A nanobody against ribosomal protein S15

How can a binder grip a surface where greasy side chains lie among charges of both signs? This site on 30S ribosomal protein S15 from Acidobacteriota poses that problem along a helix and the loop that follows it. No experimental data stand behind the structures or binding outcomes described here; all are predictions.

Target sequence: MAIKRDSLSRKLQSKADKMTEIEEQIEKLDDDVRRLKIEFDIYFNGGTKAPPHQSRASLEARIKRLNGNRDLSYARRYRLNSLISKYTAYRELWRRRLKAQGDDFI

Starting nanobody: QVQLQESGGGLVEAGGSLRLSCLGSGLISSLYYTGWFRQAPGKEREFVASIIGPDGRLNYADSVKGRFTISRDNAKNTVYLQMSSLKPEDTAVYYCAGVDMDGRRVWGQGTQVTVSS

Predicted complex (target, then binder):
């Protein structure tokens, strides 16, 4: 029965669109990690009043969402894990510096 | 690398106003952060105001909030510090600073602001 041919075509296009969006989010994530590092460095050098916790929380939410996607290709999973590893190293450094200032958490 | 040059400093009476300018030799829009700092004689350099990120988030030191306004004019390649309700405690050398997209810092040479009572 071929009555679902248009429905299947829309499913395939929607899946391709979703994969493209996920790929774009992973690529943007690298830039956003770099920019968050810059914002923390500016804060620690006295260039802003408060640490960029809102930007950090937003980035972490996007990482959690992407990391929970079970449909990532092997290549996309590998790249995401690499970005998470880099981010986690920076977050630990920031946490230690904030704690030394008497601030409690990232 | 963008270079920064401050201007607009001078002598002004308490309660008065002054506008500082920070002119870039390259595009100010290429900086992720632009900010103003000041240093009074015998004191450490302190933060005054800043613009950070592509959305232009503004920050002010508590001591100047409500009296100073930072702004950026990309067409004139200039960052401004509009100072009003000036106090003798605002007397300092004012420095413009920037941080580029790679985290590299740049400082201007400073402009003197003197507020007399």
């Amino acid at each position: 029965m071929a009555i679902k041919r248009d429905s299947l075509s829309r499913k395939l296009q929607s899946k391709a669109d979703k994969m493209t969006e996920i790929e774009e989010q992973i690529e943007k994530l690298d830039d956003d990690v770099r920019r968050l590092k810059i914002e923390f460095d500016i804060y620690f050098n006295g260039g802003t009043k408060a640490p960029p916790h809102q930007s950090r929380a937003s980035l972490e939410a996007r990482i959690k969402r992407l990391n929970g996607n079970r449909d990532l290709s092997y290549a996309r999973r590998y790249r995401l894990n690499s970005l998470i590893s880099k981010y986690t190293a920076y977050r630990e450094l920031w946490r230690r510096r904030l704690k030394a200032q008497g601030d409690d958490f990232i | 690398q963008v270079q920064l040059q401050e201007s607009g400093g001078g002598l002004v009476e308490a309660g008065g106003s002054l506008r500082l300018s920070c002119l870039g030799s390259g595009l100010i829009s290429s900086l992720y952060y632009t900010g103003w700092f000041r240093q009074a004689p015998g004191k450490e350099r302190e933060f005054v105001a800043s613009i950070i990120g592509p959305d232009g988030r503004l920050n002010y030191a508590d001591s100047v909030k409500g009296r100073f306004t930072i702004s950026r004019d990309n067409a004139k390649n200039t960052v401004y510090l509009q100072m009003s309700s000036l106090k003798p405690e605002d007397t300092a050398v004012y420095y413009c600073a920037g941080v580029d997209m790679d985290g590299r810092r740049v400082w201007g040479q400073g402009t003197q602001v003197t507020v007399s009572s």

Numbering runs sequentially along each chain, with no antibody scheme. The target helix presents basic R34 and R35, acidic E39 and D41, hydrophobic I38 and I42, and polar N45. Its loop runs through G46, G47, T48 and K49. Every swap is in the nanobody, and each trial is compared with the parent, the best design up to that point.

1. What does D102R do in CDR3, where the aspartate only grazes target I38? Predicted binding is essentially unchanged, so the parent stays. Arginine makes the same marginal contact, and the charge reversal probably matters little because neither residue has a charged partner.

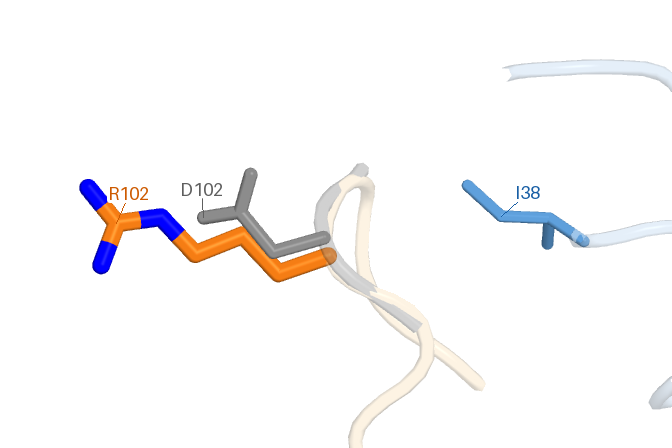
D102R beside target I38, with the old side chain in gray, the new one in orange and target residues in blue. These views use one predicted model apiece and draw its polar contacts as dashes; the description keeps to bonds found in a majority of the models.

2. R105 in CDR3 lies against target N45 and hydrogen-bonds to it, so how does R105W fare? The swap is expected to enhance affinity, and this design becomes the parent. Tryptophan gives up the hydrogen bond but keeps contact with N45 and reaches target I42. Covering that hydrophobic side chain with a broad ring is likely worth more than the polar link.

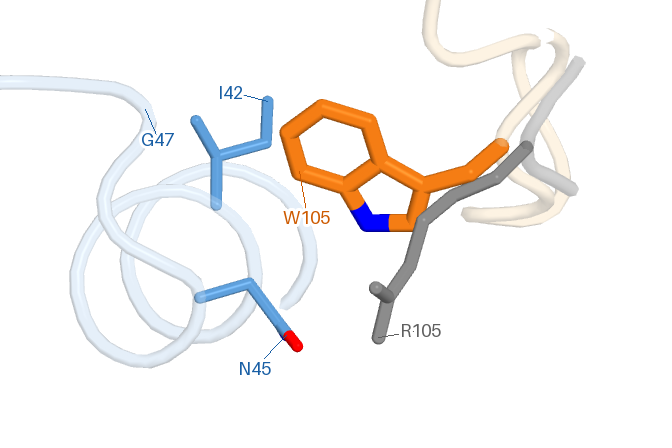
R105W with target I42, N45 and G47.

3. In CDR1, Y32 rests on target R35 and E39 and hydrogen-bonds to E39, while Y33 rests on target I42 and G47 and bonds to the G47 backbone. What follows from Y32L with Y33V? The variant is a far poorer predicted binder and is dropped. No reliable binding pose emerges. Smaller aliphatic side chains may fail to replace the rings' surface and hydroxyls, though the blame cannot be divided between the swaps.

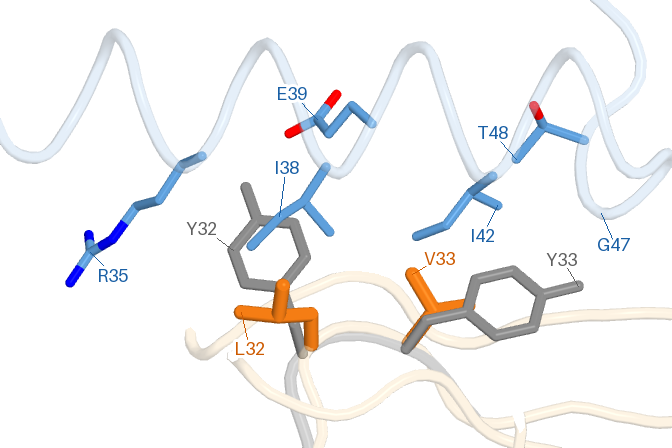
Y32L and Y33V overlaid on the parent's pose, with target R35, I38, E39, I42, G47 and T48.

4. What about Y33R alone, replacing the tyrosine that spans target I42 and G47? It is far inferior by the score, and the parent is kept. The nanobody has no convincing placement on the target. Arginine can donate hydrogen bonds, but a flexible, charged chain is probably a poor substitute for a ring beside isoleucine.

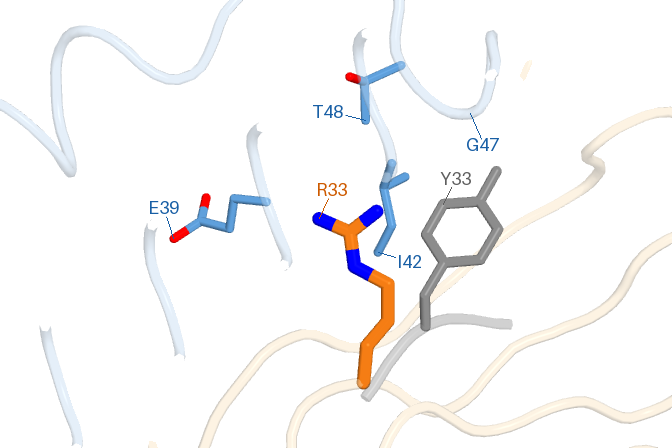
Y33R with target E39, I42, G47 and T48.

5. S50 in CDR2 brushes target G47 and T48, and G103 in CDR3 brushes target I38. How do S50G and G103L perform together? Predicted affinity holds about level, and neither is kept. G50 has no consistent target contact, while L103 lies against target I38 and D41. Nanobody I52 and N59 gain contact with target T48, and N59 bonds to the backbone of target K49. The added contacts may be offset by a cost elsewhere, or may simply contribute little.

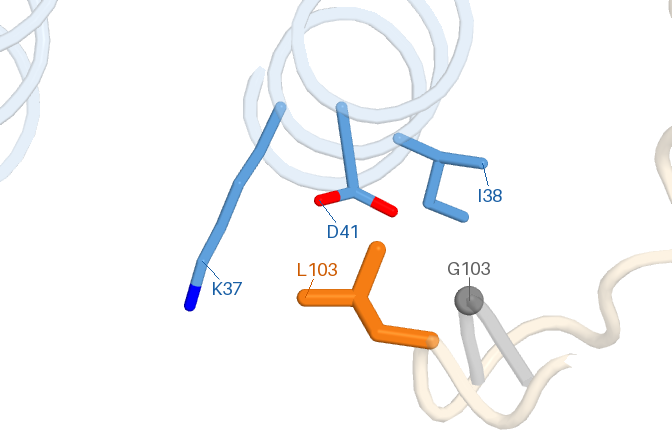
G103L with target K37, I38 and D41.

6. M101 in CDR3 hydrogen-bonds through its backbone to target R34, so what is the effect of M101E? The design is superior by the score and takes over as parent. Glutamate preserves the backbone bond and adds salt bridges to target R34 and R35. Placing a negative charge between neighboring arginines is the likely source of the gain.

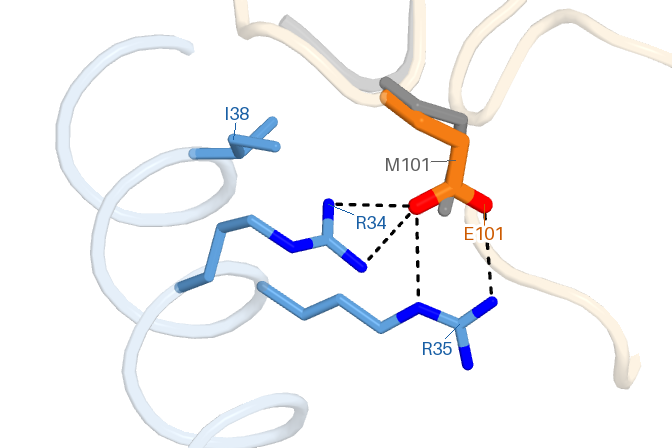
M101E with target R34, R35 and I38.

7. What happens with P54W in CDR2 and G103Q in CDR3, where the old residues just reach target R35 and I38, respectively? The score hardly moves, and the parent stands. W54 settles against target R35, I38 and E39, Q103 meets I38, and nanobody F47 gains target T48. However, nanobody Y32 loses its contacts with R35 and E39, including its hydrogen bond. The new ring seems to take over surface that was already covered.

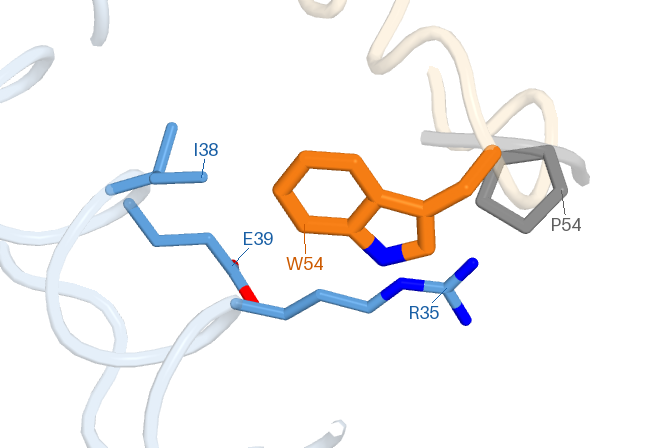
P54W with target R35, I38 and E39.

8. Y32 lies across target R35 and E39 and donates a hydrogen bond to the latter, so how does Y32K compare? It is expected to reduce affinity sharply and is discarded. The modelled complex has no dependable pose. Lysine could in principle pair with E39, but it removes the ring and brings positive charge near R35, either of which could hurt.

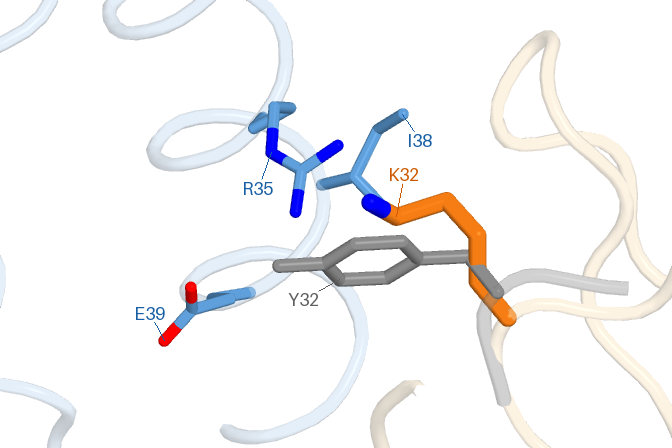
Y32K with target R35, I38 and E39.

9. What comes of G103D, at the glycine that skims target I38? It is neither a better nor a poorer predicted binder, so glycine stays. Aspartate forms a salt bridge with target K37 and touches target I38 and D41, while nanobody F47 gains target T48. The new carboxylate also sits near the negative charge of D41, so attraction and repulsion may cancel.

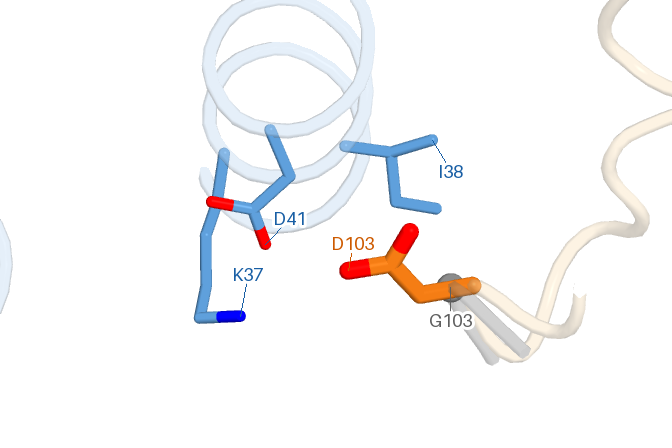
G103D with target K37, I38 and D41.

10. How does Y33F affect the position where tyrosine covers target I42 and G47 and bonds to the G47 backbone? The result is inferior by the score and is not kept. Phenylalanine retains both packing contacts but cannot make the hydrogen bond, although nanobody W105 gains one to target D41. The hydroxyl is the only chemical difference, so it appears to help in this parent.

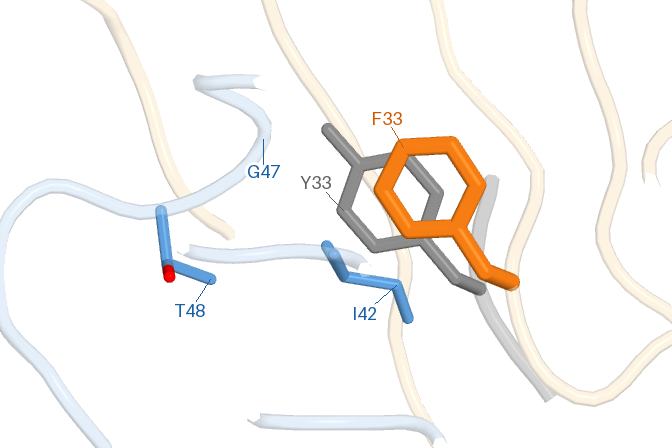
Y33F with target I42, G47 and T48.

11. Y33 contacts target I42 and G47, and D102 sits at the edge of target I38. What if Y33R is combined with D102N? Predicted affinity falls steeply, and the parent remains. No trustworthy pose is found. Y33R did the same alone, so it probably accounts for the loss, and D102N offers no evident rescue.

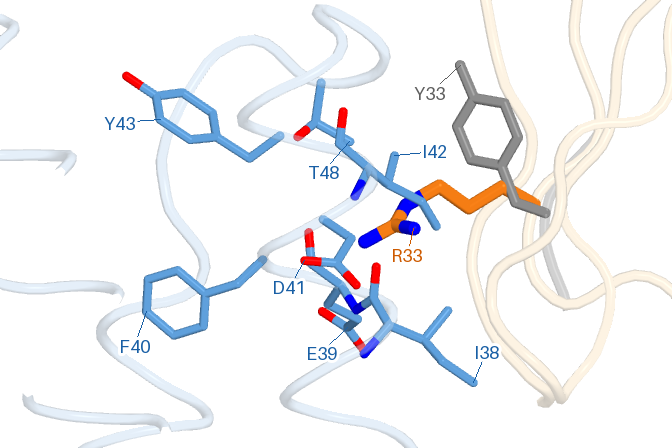
Y33R overlaid on the parent's pose, with target I38, E39, F40, D41, I42, Y43 and T48.

12. D100 in CDR3 has only a glancing contact with target I38, so what does D100W bring? It yields a poorer predicted binder, which is set aside. Despite its size, tryptophan gets no more purchase on I38. The contacts do not explain the loss; perhaps aspartate helps shape the CDR3 loop.

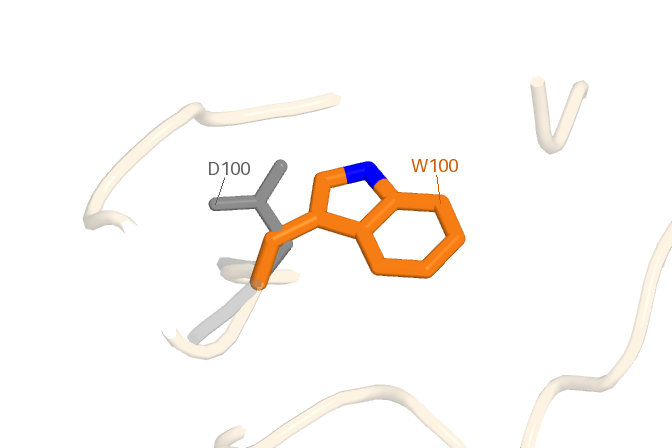
A close-up of D100W, with no target residue near enough to be drawn.

13. How does Y32F fare, given that the tyrosine touches target R35 and E39 and hydrogen-bonds to E39? It roughly ties with the parent, which is retained. Phenylalanine loses the bond but contacts target R35, I38, E39 and I42, while nanobody I52 slips off E39. Set beside the lysine result, this suggests that the ring matters more than the hydroxyl here.

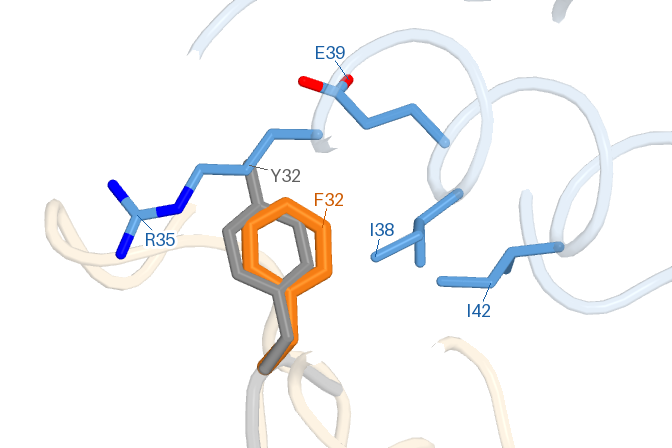
Y32F with target R35, I38, E39 and I42.

14. What results from Y33L with N59V, when Y33 engages target I42 and G47, and N59 in CDR2 lightly touches target T48 and K49? The pair is expected to reduce affinity greatly and is dropped. The binding pose becomes uncertain. Leucine is hydrophobic but lacks tyrosine's flat face and hydroxyl, a plausible cause, although N59V may contribute too.

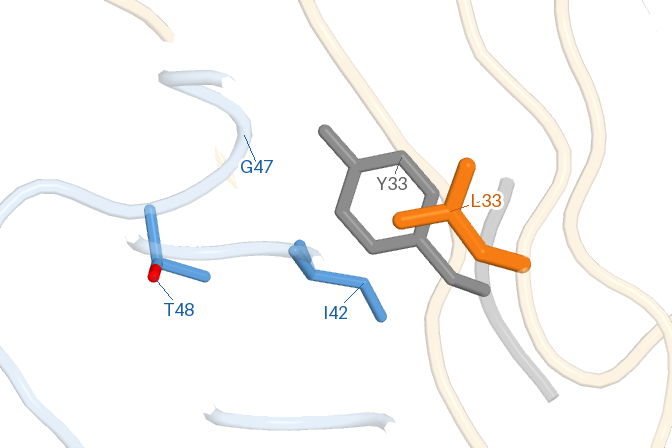
Y33L with target I42, G47 and T48.

15. Y33 holds target I42 and G47, and E101 forms salt bridges with target R34 and R35. How do Y33W and E101T change matters? The variant is far inferior by the score, leaving the parent in place. W33 keeps tyrosine's contacts, including the bond to the G47 backbone, and nanobody F47 gains target G46. T101 keeps the backbone bond to R34 but loses both salt bridges. That loss is a likely contributor, though a cost from the bulkier ring cannot be excluded.

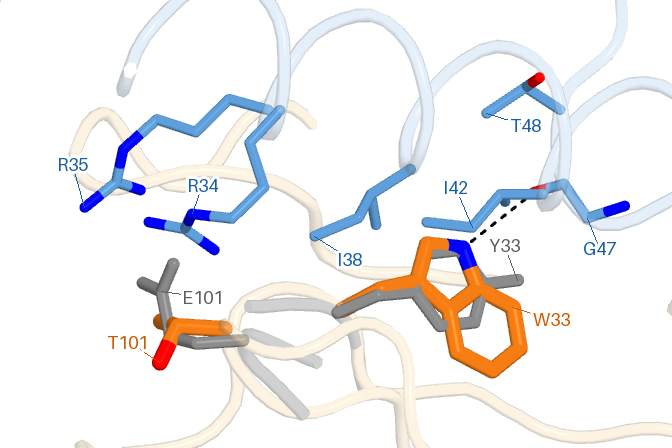
Y33W and E101T with target R34, R35, I38, I42, G47 and T48.

16. I52 in CDR2 presses on target E39 and I42, and W105 on target I42 and N45. What do I52T and W105I do together? They give a much poorer predicted binder, and neither is carried forward. No credible pose is obtained. Both swaps shrink side chains around I42, probably weakening its hydrophobic enclosure, but neither is tested alone.

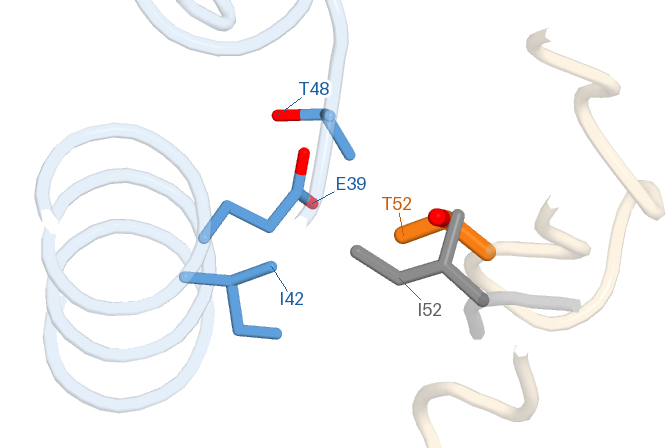
I52T with target E39, I42 and T48.

17. What is the effect of Y32Q with I52R, where Y32 meets target R35 and E39, and I52 meets target E39 and I42? Expected affinity drops heavily, so the parent is kept. Q32 bonds to the backbone of target R35 and touches target I38, while R52 forms a salt bridge with E39. Meanwhile, nanobody R57 loses its own bridge to E39, E101 loses its bridge to target R34, and framework F37 leaves target G47. The new polar links seem to displace existing ones while sacrificing hydrophobic packing.

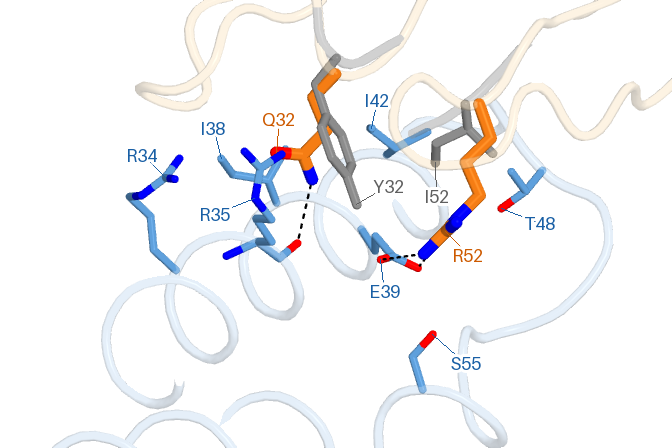
Y32Q and I52R with target R34, R35, I38, E39, I42, T48 and S55.

18. S50 makes faint contact with target G47 and T48, as D102 does with target I38. How do S50D and D102A fare? The combination is a better predicted binder and becomes the parent. D50 lies against T48 and hydrogen-bonds to its backbone, while A102 remains peripheral. Nanobody F47 gains T48 and W105 bonds to target D41, but Y33 loses both its packing and its bond with G47. A new hold on the loop through D50 is a plausible explanation, though the two swaps are not separated.

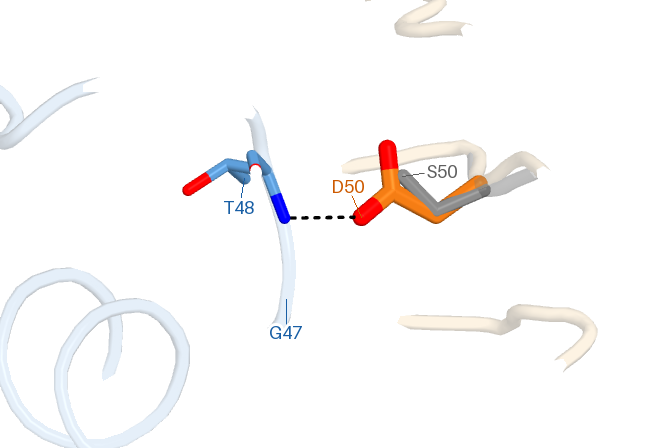
S50D with target G47 and T48.

The best design overall carries R105W, M101E, S50D and D102A. It is far superior to the starting nanobody by the score, and its predicted interface is of moderate confidence.

Final nanobody: QVQLQESGGGLVEAGGSLRLSCLGSGLISSLYYTGWFRQAPGKEREFVADIIGPDGRLNYADSVKGRFTISRDNAKNTVYLQMSSLKPEDTAVYYCAGVDEAGRWVWGQGTQVTVSS

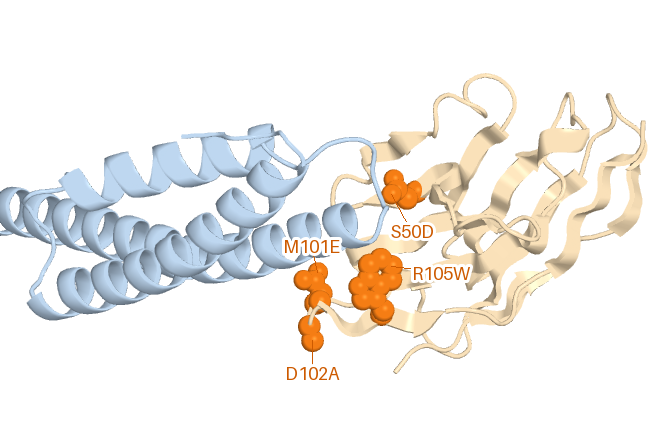
The whole final complex, with the target in pale blue, the nanobody in pale orange and side chains that differ from the start as orange spheres.

The predictions favor a hydrophobic enclosure around target I42, built from nanobody Y33, I52, V99 and W105, with W105 also reaching target N45 and D41. Position 32 needs an aromatic ring across target R35, I38 and E39, and tyrosine and phenylalanine serve about equally. Position 33 does best with tyrosine, even though its hydrogen bond to target G47 is absent from the final model.

Around this core, the predictions favor glutamate at nanobody position 101, facing target R34 and R35. Aspartate at 50, introduced together with alanine at 102, engages the target loop at T48. Nanobody R57 and D62 pair with target E39 and K49, and framework F37 and F47 cover the loop, although none of these four is tested by a swap.

The changes to avoid are positive charges in place of the CDR1 tyrosines, combinations that strip rings or hydrophobic bulk from the core, and tryptophan at 100. Extra contacts from nanobody positions 54 and 103 bring no net predicted gain in the variants tried. A new contact appears most useful when it neither displaces an existing one nor puts like charges side by side.